The binder covers a patch of beta sheet and the flanking helices on its target, an RNase H type-1 domain-containing protein from Gossypium (cotton). Every structure and outcome here is computed, and none has been checked by experiment.

Target sequence: MTHGEPLAGERTYLNTDGAVQMDSRAAVVGGVLRDKNGEWILGYNKYLGNCSILDAELWGILDGLKLIQRRGDAKVVIQSDSFEAVKAIHGSALKTSHSALIRRILRILSQENNWLLHYILREQNQSVDLIAKLTFGEMKIFN

Starting minibinder sequence: MRFRFEDITVDIDDDGIATVTVEDKDGRRYTARVPVPDDIDFVVAAKDEVIFQTRDGREFTLPLPR

Folding the sequences together gives this model.
Amino acid sequence: MTHGEPLAGERTYLNTDGAVQMDSRAAVVGGVLRDKNGEWILGYNKYLGNCSILDAELWGILDGLKLIQRRGDAKVVIQSDSFEAVKAIHGSALKTSHSALIRRILRILSQENNWLLHYILREQNQSVDLIAKLTFGEMKIFN
Amino acid sequence: MRFRFEDITVDIDDDGIATVTVEDKDGRRYTARVPVPDDIDFVVAAKDEVIFQTRDGREFTLPLPR
């Protein structure tokens, strides 16, 4: 039997997160894709305007899934520190979700054999530092 | 709007100029400045490119020097 799959292919890790800016209430989402050694492959950030934090978390997941599907990664672990988002996605297997975002996320996940979505603690979510550095305007500037 | 992804910094100012800076391990800095539409809401940075996406989904790609 041919094993053309990445047994030689490396597992990648997508960490996603969302935040709402306190003053503007605008939602911002981001994510970082890393290889198995923790080396950065890509990062993204999206400005969403006013939306709920749940929708922001879902957008962060969806945008990340679309990017990694476009890349063709075979084995991906998607990690979110939003228990509510992960629960909503996993729970929709038994009933039709009214959220278009959840349906789109589930469609992508169903198309990919080795993609797993799971909840992680905020303390374990490396993308949080990235979002804080990128969206609130207080990052150090390289000279 | 300012982003940093490892050695890549992307800064879009109020005039619609995106400044992309890459700093290599030797401390050399490569800077590109490009005009972007005023409705950029999505930025992707990878090792060989930065992609800017407008709210309506148009993409603009800046290749990064190697």
């Amino acid at each position: 039997m041919t094993h053309g799959e990445p047994l030689a292919g490396e597992r990648t890790y997508l960490n996603t997160d969302g935040a709402v800016q306190m003053d503007s209430r605008a939602a911002v989402v981001g994510g970082v894709l890393r290889d198995k050694n923790g080396e950065w492959i890509l990062g993204y950030n999206k400005y969403l305007g006013n939306c709920s934090i749940l929708d922001a978390e879902l957008w962060g997941i969806l945008d990340g899934l679309k990017l990694i599907q476009r890349r063709g990664d075979a084995k991906v672990v998607i990690q979110s520190d939003s228990f509510e988002a992960v629960k909503a996605i996993h729970g929709s297997a038994l009933k039709t979700s009214h959220s278009a975002l959840i349906r789109r996320i589930l469609r992508i996940l169903s198309q990919e054999n080795n993609w797993l979505l799971h909840y992680i603690l905020r303390e374990q979510n490396q993308s949080v530092d990235l979002i804080a550095k990128l969206t609130f305007g207080e990052m150090k500037i390289f000279n | 709007m300012r982003f940093r992804f490892e050695d890549i910094t992307v800064d879009i100012d109020d005039d619609g100029i995106a400044t992309v800076t890459v700093e290599d391990k030797d401390g050399r800095r490569y800077t590109a400045r490009v005009p972007v539409p005023d409705d950029i809401d999505f930025v992707v940075a990878a090792k060989d490119e930065v992609i800017f996406q407008t709210r309506d989904g148009r993409e603009f790609t800046l290749p990064l020097p190697r």

The binder's fifth strand pairs with a target strand: binder D41, V43 and A45 form backbone hydrogen bonds with target Y47, N45 and G43, respectively. Binder F42 and V44 reach from that strand to target helix residue L67, while F3 and F5 make contact from the binder's first strand. Mutations always refer to the binder, and each design is built on the running best, initially the starting sequence.

## Design 1

Problem: What does D41E/A46N/K47I/E59G do? Binder D41 pairs with target Y47, A46 grazes target I41 and L42, and K47 and E59 form salt bridges with target E39 and R70.

Solution: Predicted affinity falls sharply, and no reliable pose emerges. Removing both salt bridges may contribute, but no mutation is isolated.

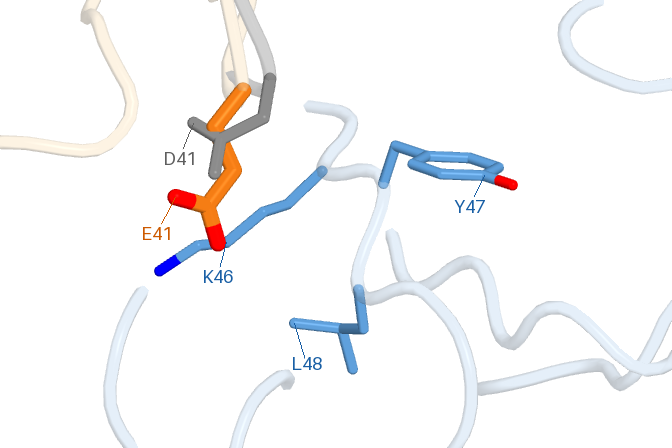
D41E laid onto the earlier pose, with the old side chain gray, the new one orange, and target K46, Y47 and L48 blue. Only one of the repeated predictions is pictured each time, with dashes for its possible hydrogen bonds; some don't hold up in repeat predictions, and the text doesn't count them.

## Design 2

Problem: How does E6W/F42I/V43A/A46M fare? Binder loop residue E6 touches target W40, and F42 nestles among target Y44, N45, K46, D63 and L67. Binder V43 pairs with target N45, while A46 makes little contact.

Solution: It ranks lower. The binder shifts, losing its backbone bond to target Y47, and I42 misses target N45 and L67. Isoleucine may underfill the ring's site.

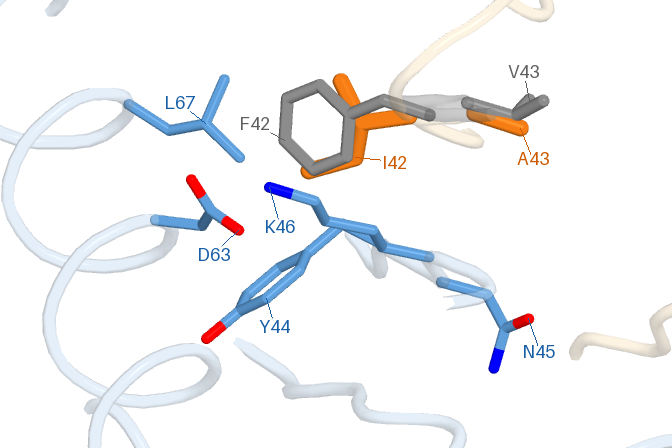
F42I and V43A with target Y44, N45, K46, D63 and L67.

## Design 3

Problem: What follows from R2F/A45L/R55H/E59K? Binder R2 brushes target L134 and G137, A45 pairs with target G43, R55 has no lasting contact, and E59 bridges to target R70.

Solution: This is a far poorer predicted binder, with no trustworthy pose. Lysine might repel target R70, or leucine might crowd the paired strands.

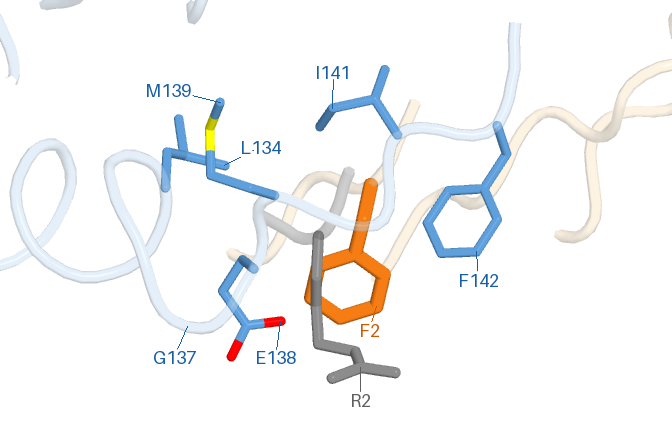
R2F with target L134, G137, M139 and F142.

## Design 4

Problem: Where does F3I/D41E/F42W/K47R rank? Binder F3 touches target N45 and L134, D41 pairs with target Y47, F42 lies between target strand and helix, and K47 meets target E39 and W40.

Solution: It ranks lower. Binder E41 keeps the backbone bond, but I3 loses target L134, R47 lacks the salt bridge, and W42 contacts only target K46 and D63. Tryptophan may fit this site awkwardly.

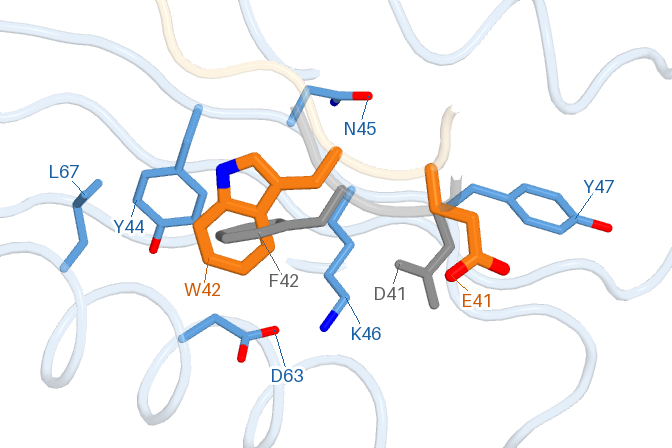
F42W and D41E with target Y44, K46, Y47, D63 and L67.

## Design 5

Problem: Binder R4 grazes target L130 and L134, F5 rests against target W40, G43 and L130, E6 touches target W40, and F42 spans strand and helix. What does R4L/F5E/E6L/F42Q do?

Solution: Predicted affinity falls steeply. The pose moves, binder E5 sits near the like-charged target E39, and Q42 retains only target K46. Trading two aromatic rings for polar groups probably costs hydrophobic packing.

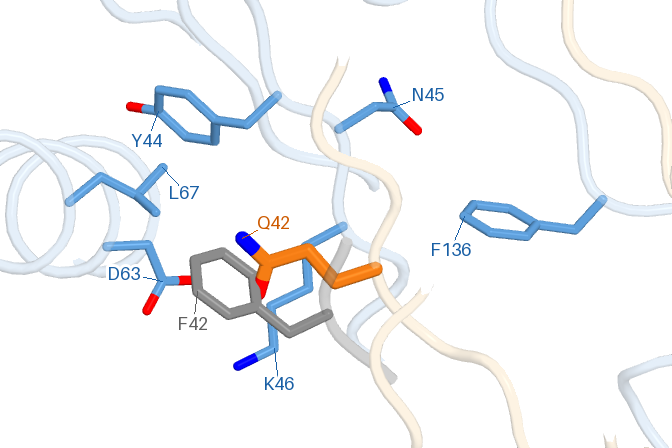
F42Q with target Y44, K46, D63 and L67.

## Design 6

Problem: What about F5M/V43A/A45L/E59K? Binder F5 lies against target W40, V43 and A45 pair with the target strand, and E59 bridges to target R70.

Solution: The design ranks far lower and cannot be placed with confidence. It shares A45L/E59K with design 3, casting suspicion on that pair without separating them.

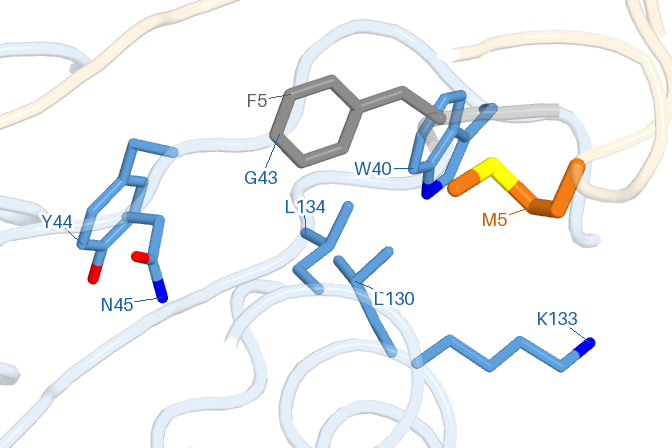
F5M laid onto the earlier pose, with target W40, G43 and L130.

## Design 7

Problem: Binder V44 sits against target L42 and L67. What happens with V44N alone?

Solution: It is a much poorer predicted binder. Binder N44 keeps target L67 and hydrogen bonds to the backbone of target G43, but loses target L42. The new bond apparently cannot repay placing a polar amide among leucines.

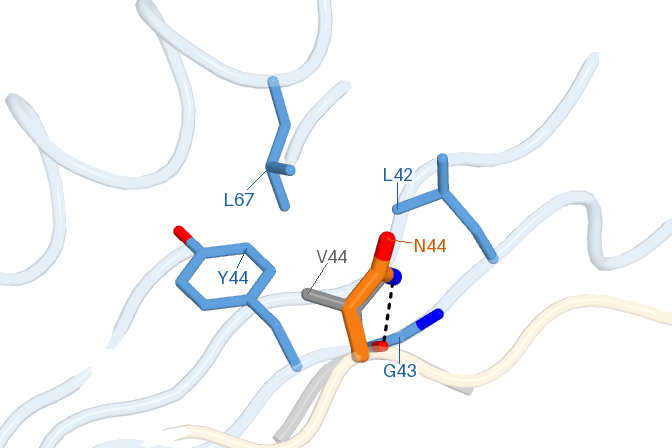
V44N with target L42, G43, Y44 and L67.

## Design 8

Problem: Binder R2, on the first strand, only skims target L134 and G137. Does R2E matter?

Solution: Predicted affinity holds about level. Binder E2 still skims target L134, suggesting that charge matters little at this edge.

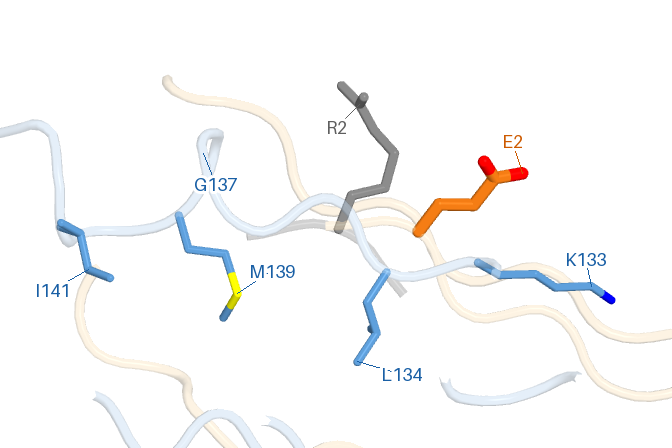
R2E with target K133, L134 and G137.

## Design 9

Problem: Binder T9, on the second strand, makes no persistent target contact. What does T9F do?

Solution: The ranking is essentially unchanged. The ring finds no stable partner either, which probably explains why.

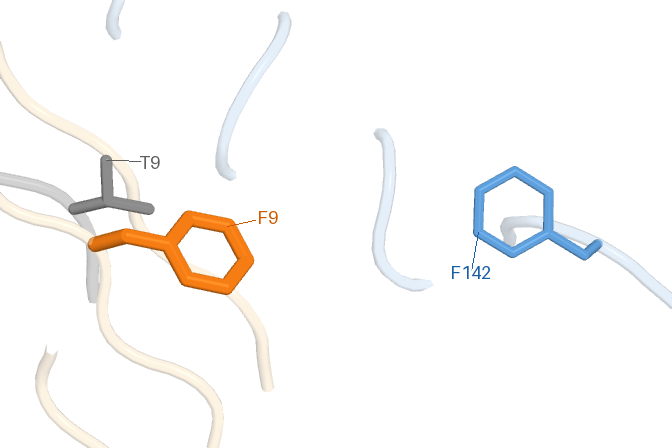
T9F with target F142.

## Design 10

Problem: How does R2L/F5K/E6I/F42Q compare? Binder R2 is peripheral, F5 and E6 touch target W40, and F42 reaches from target Y44 to L67.

Solution: It ranks far lower. The binder shifts, its positions 2, 5 and 6 disengage, and Q42 holds only target K46. As in design 5, losing both rings is a plausible cause.

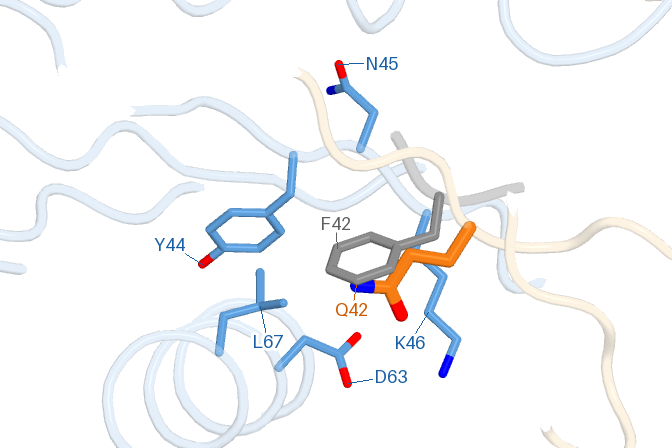
F42Q with target Y44, N45, K46, D63 and L67.

## Design 11

Problem: Binder A46, on the fifth strand, scarcely reaches target I41 and L42. What does A46M do alone?

Solution: Predicted affinity rises, and this becomes the running best. Binder M46 settles against target L42, its flexible nonpolar chain probably filling space that alanine leaves open. The other mutations in design 2 evidently mask this benefit.

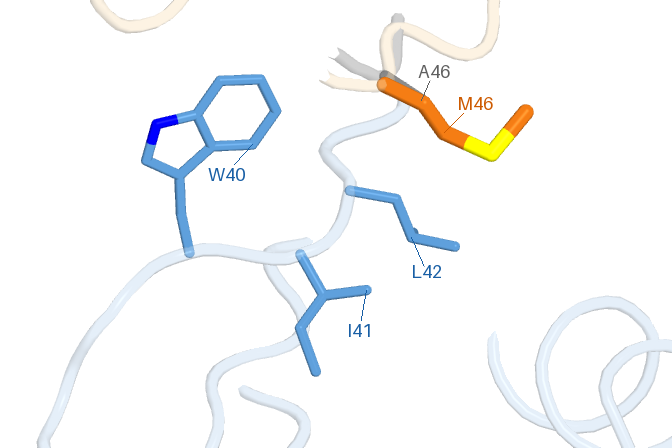
A46M with target W40, I41 and L42.

## Design 12

Problem: Binder K47 touches target W40 and forms a salt bridge with target E39. What does K47R change?

Solution: It is a comparable predicted binder and is not carried forward. Arginine keeps the bridge and adds a hydrogen bond to the backbone of target W40, so either positive residue seems to serve.

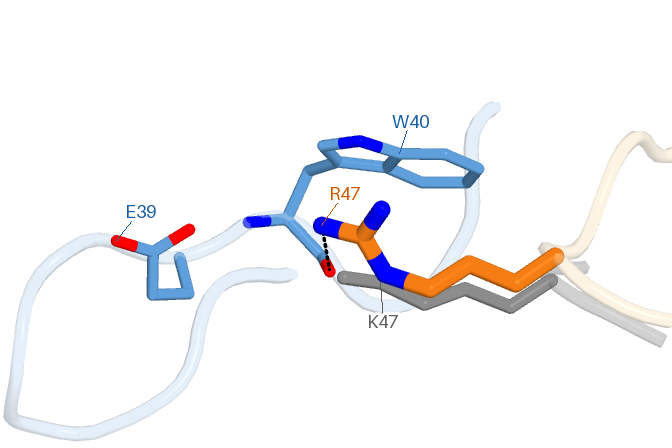
K47R with target E39 and W40.

## Design 13

Problem: Binder M46 rests on target L42. How does M46W fare?

Solution: Predicted affinity falls sharply. Tryptophan contacts target L42 and R71, but binder K47 loses its salt bridge to target E39. The rigid, bulky ring may disturb its neighbours where methionine adapts.

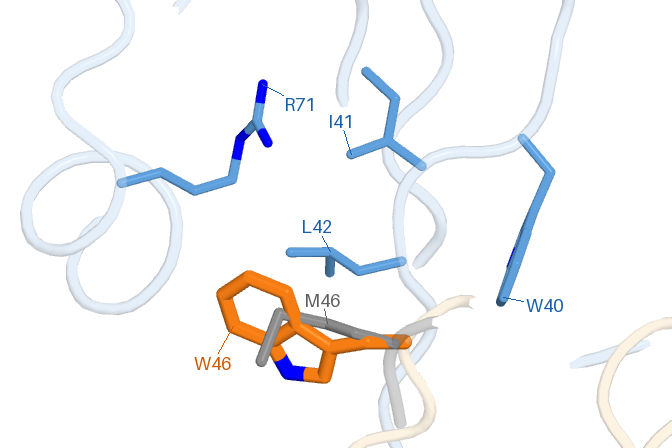
M46W with target W40, I41, L42 and R71.

## Design 14

Problem: What follows from R2W/F3I/D11H/F42Y? Binder R2 grazes target L134 and T135, F3 touches target N45, D11 has no regular partner, and F42 sits between target strand and helix.

Solution: This is a poorer predicted binder. Binder W2 gains target M139 and F142, but Y42 keeps only target Y44 and K46, and binder F5 loses target V32 and L42. Tyrosine's hydroxyl may fit badly, though it is not tested alone.

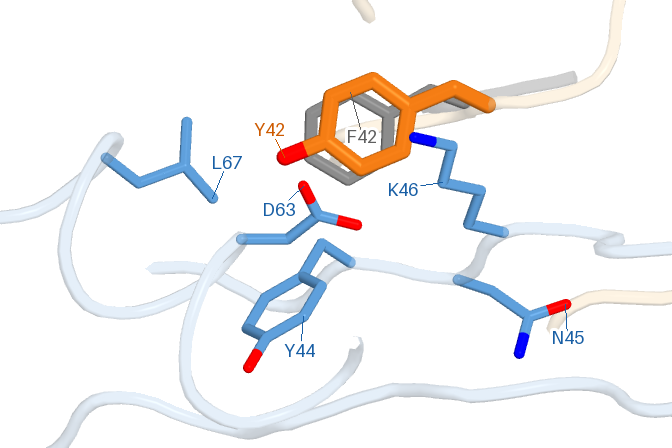
F42Y with target Y44, K46, D63 and L67.

## Design 15

Problem: Where does M1R/I8T/D15N/A45V rank? Binder M1 touches target Y47, I8 brushes target W40, D15 has no lasting contact, and A45 pairs with target G43.

Solution: It ranks higher and becomes the running best. Binder V45 keeps the backbone bond and adds packing against target W40, while binder R1, T8 and N15 make little or no contact. Elsewhere, binder F3, V44 and R66 gain target I131, Y44 and W40, respectively. Compact, strand-favoring valine is a plausible contributor, but the four mutations share the credit.

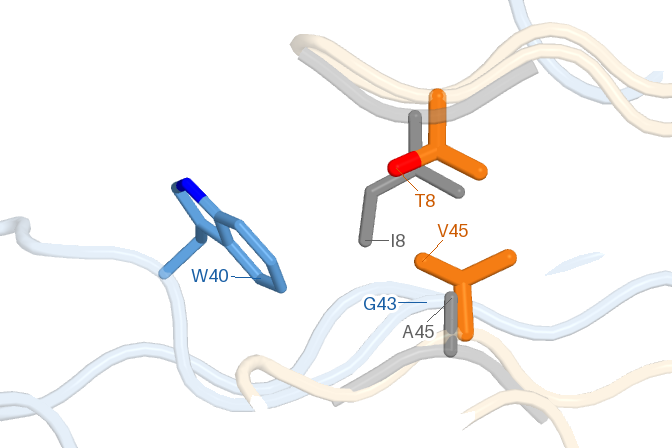
A45V and I8T with target W40 and G43.

## Design 16

Problem: Binder E6 leans on target W40 from a loop. What does E6K do?

Solution: Predicted affinity falls. Lysine still touches target W40, so the contacts do not explain the result. A positive charge near target R34 is one possibility.

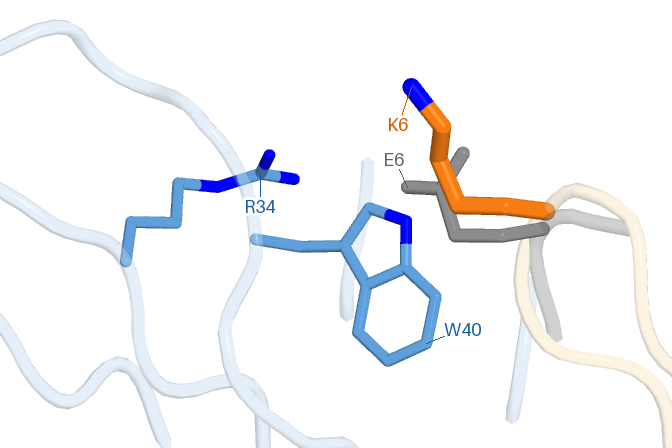
E6K with target R34 and W40.

## Design 17

Problem: Binder V44 now contacts target L42, Y44 and L67. How does V44I compare?

Solution: It ranks about the same and is not kept. Isoleucine retains only target L67, while binder F42 regains target N45. Set beside V44N, this suggests that staying nonpolar matters more than exact shape.

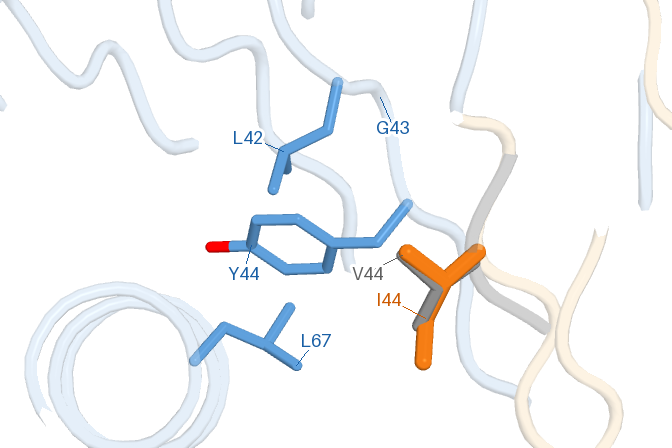
V44I with target L42, G43, Y44 and L67.

## Design 18

Problem: Binder V43 pairs with target N45. What is the effect of V43I?

Solution: Predicted affinity hardly moves, and the running best stands. The backbone bond persists, and binder D41 gains contact with target K46. Both branched side chains probably support the strand similarly.

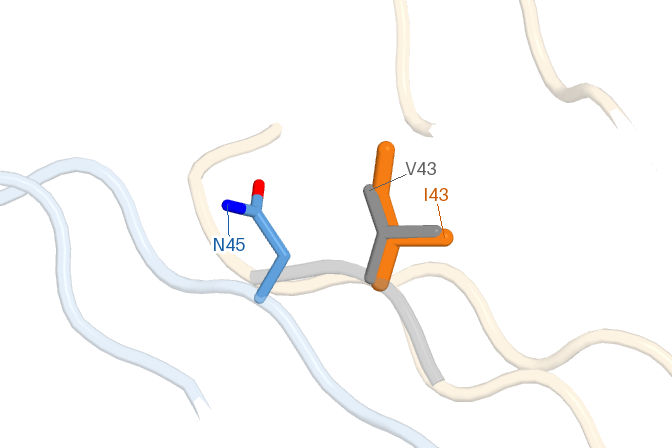
V43I with target N45.

## What the predictions favor

The best design overall is design 15, which carries M1R/I8T/D15N/A45V/A46M and is a better predicted binder than the start, with a confidently modelled interface.

Final sequence: RRFRFEDTTVDIDDNGIATVTVEDKDGRRYTARVPVPDDIDFVVVMKDEVIFQTRDGREFTLPLPR

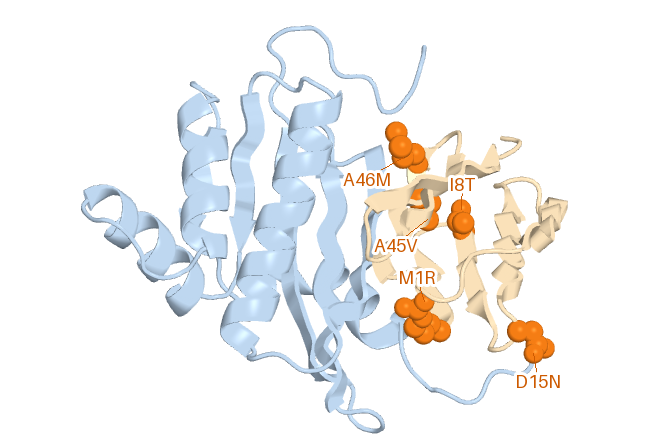
The final complex, with the target pale blue, the binder pale orange and side chains that differ from the start as orange spheres.

The predictions favor a binder strand whose positions 41, 43 and 45 pair with the backbone of target Y47, N45 and G43, surrounded by well-fitted nonpolar side chains. Single mutations give the clearest guidance: valine or isoleucine at binder 44 beside target L67, methionine at binder 46 near target L42, and glutamate over lysine at binder 6. Combined mutations suggest, less firmly, phenylalanine at binder 3, 5 and 42, valine at binder 45 against target W40, and glutamate at binder 59 opposite target R70.

They disfavor a polar amide at binder 44 and tryptophan at binder 46. Designs that replace binder F42 or E59, put a charge at binder 5 or put leucine at binder 45 also rank lower, though always in the company of other mutations.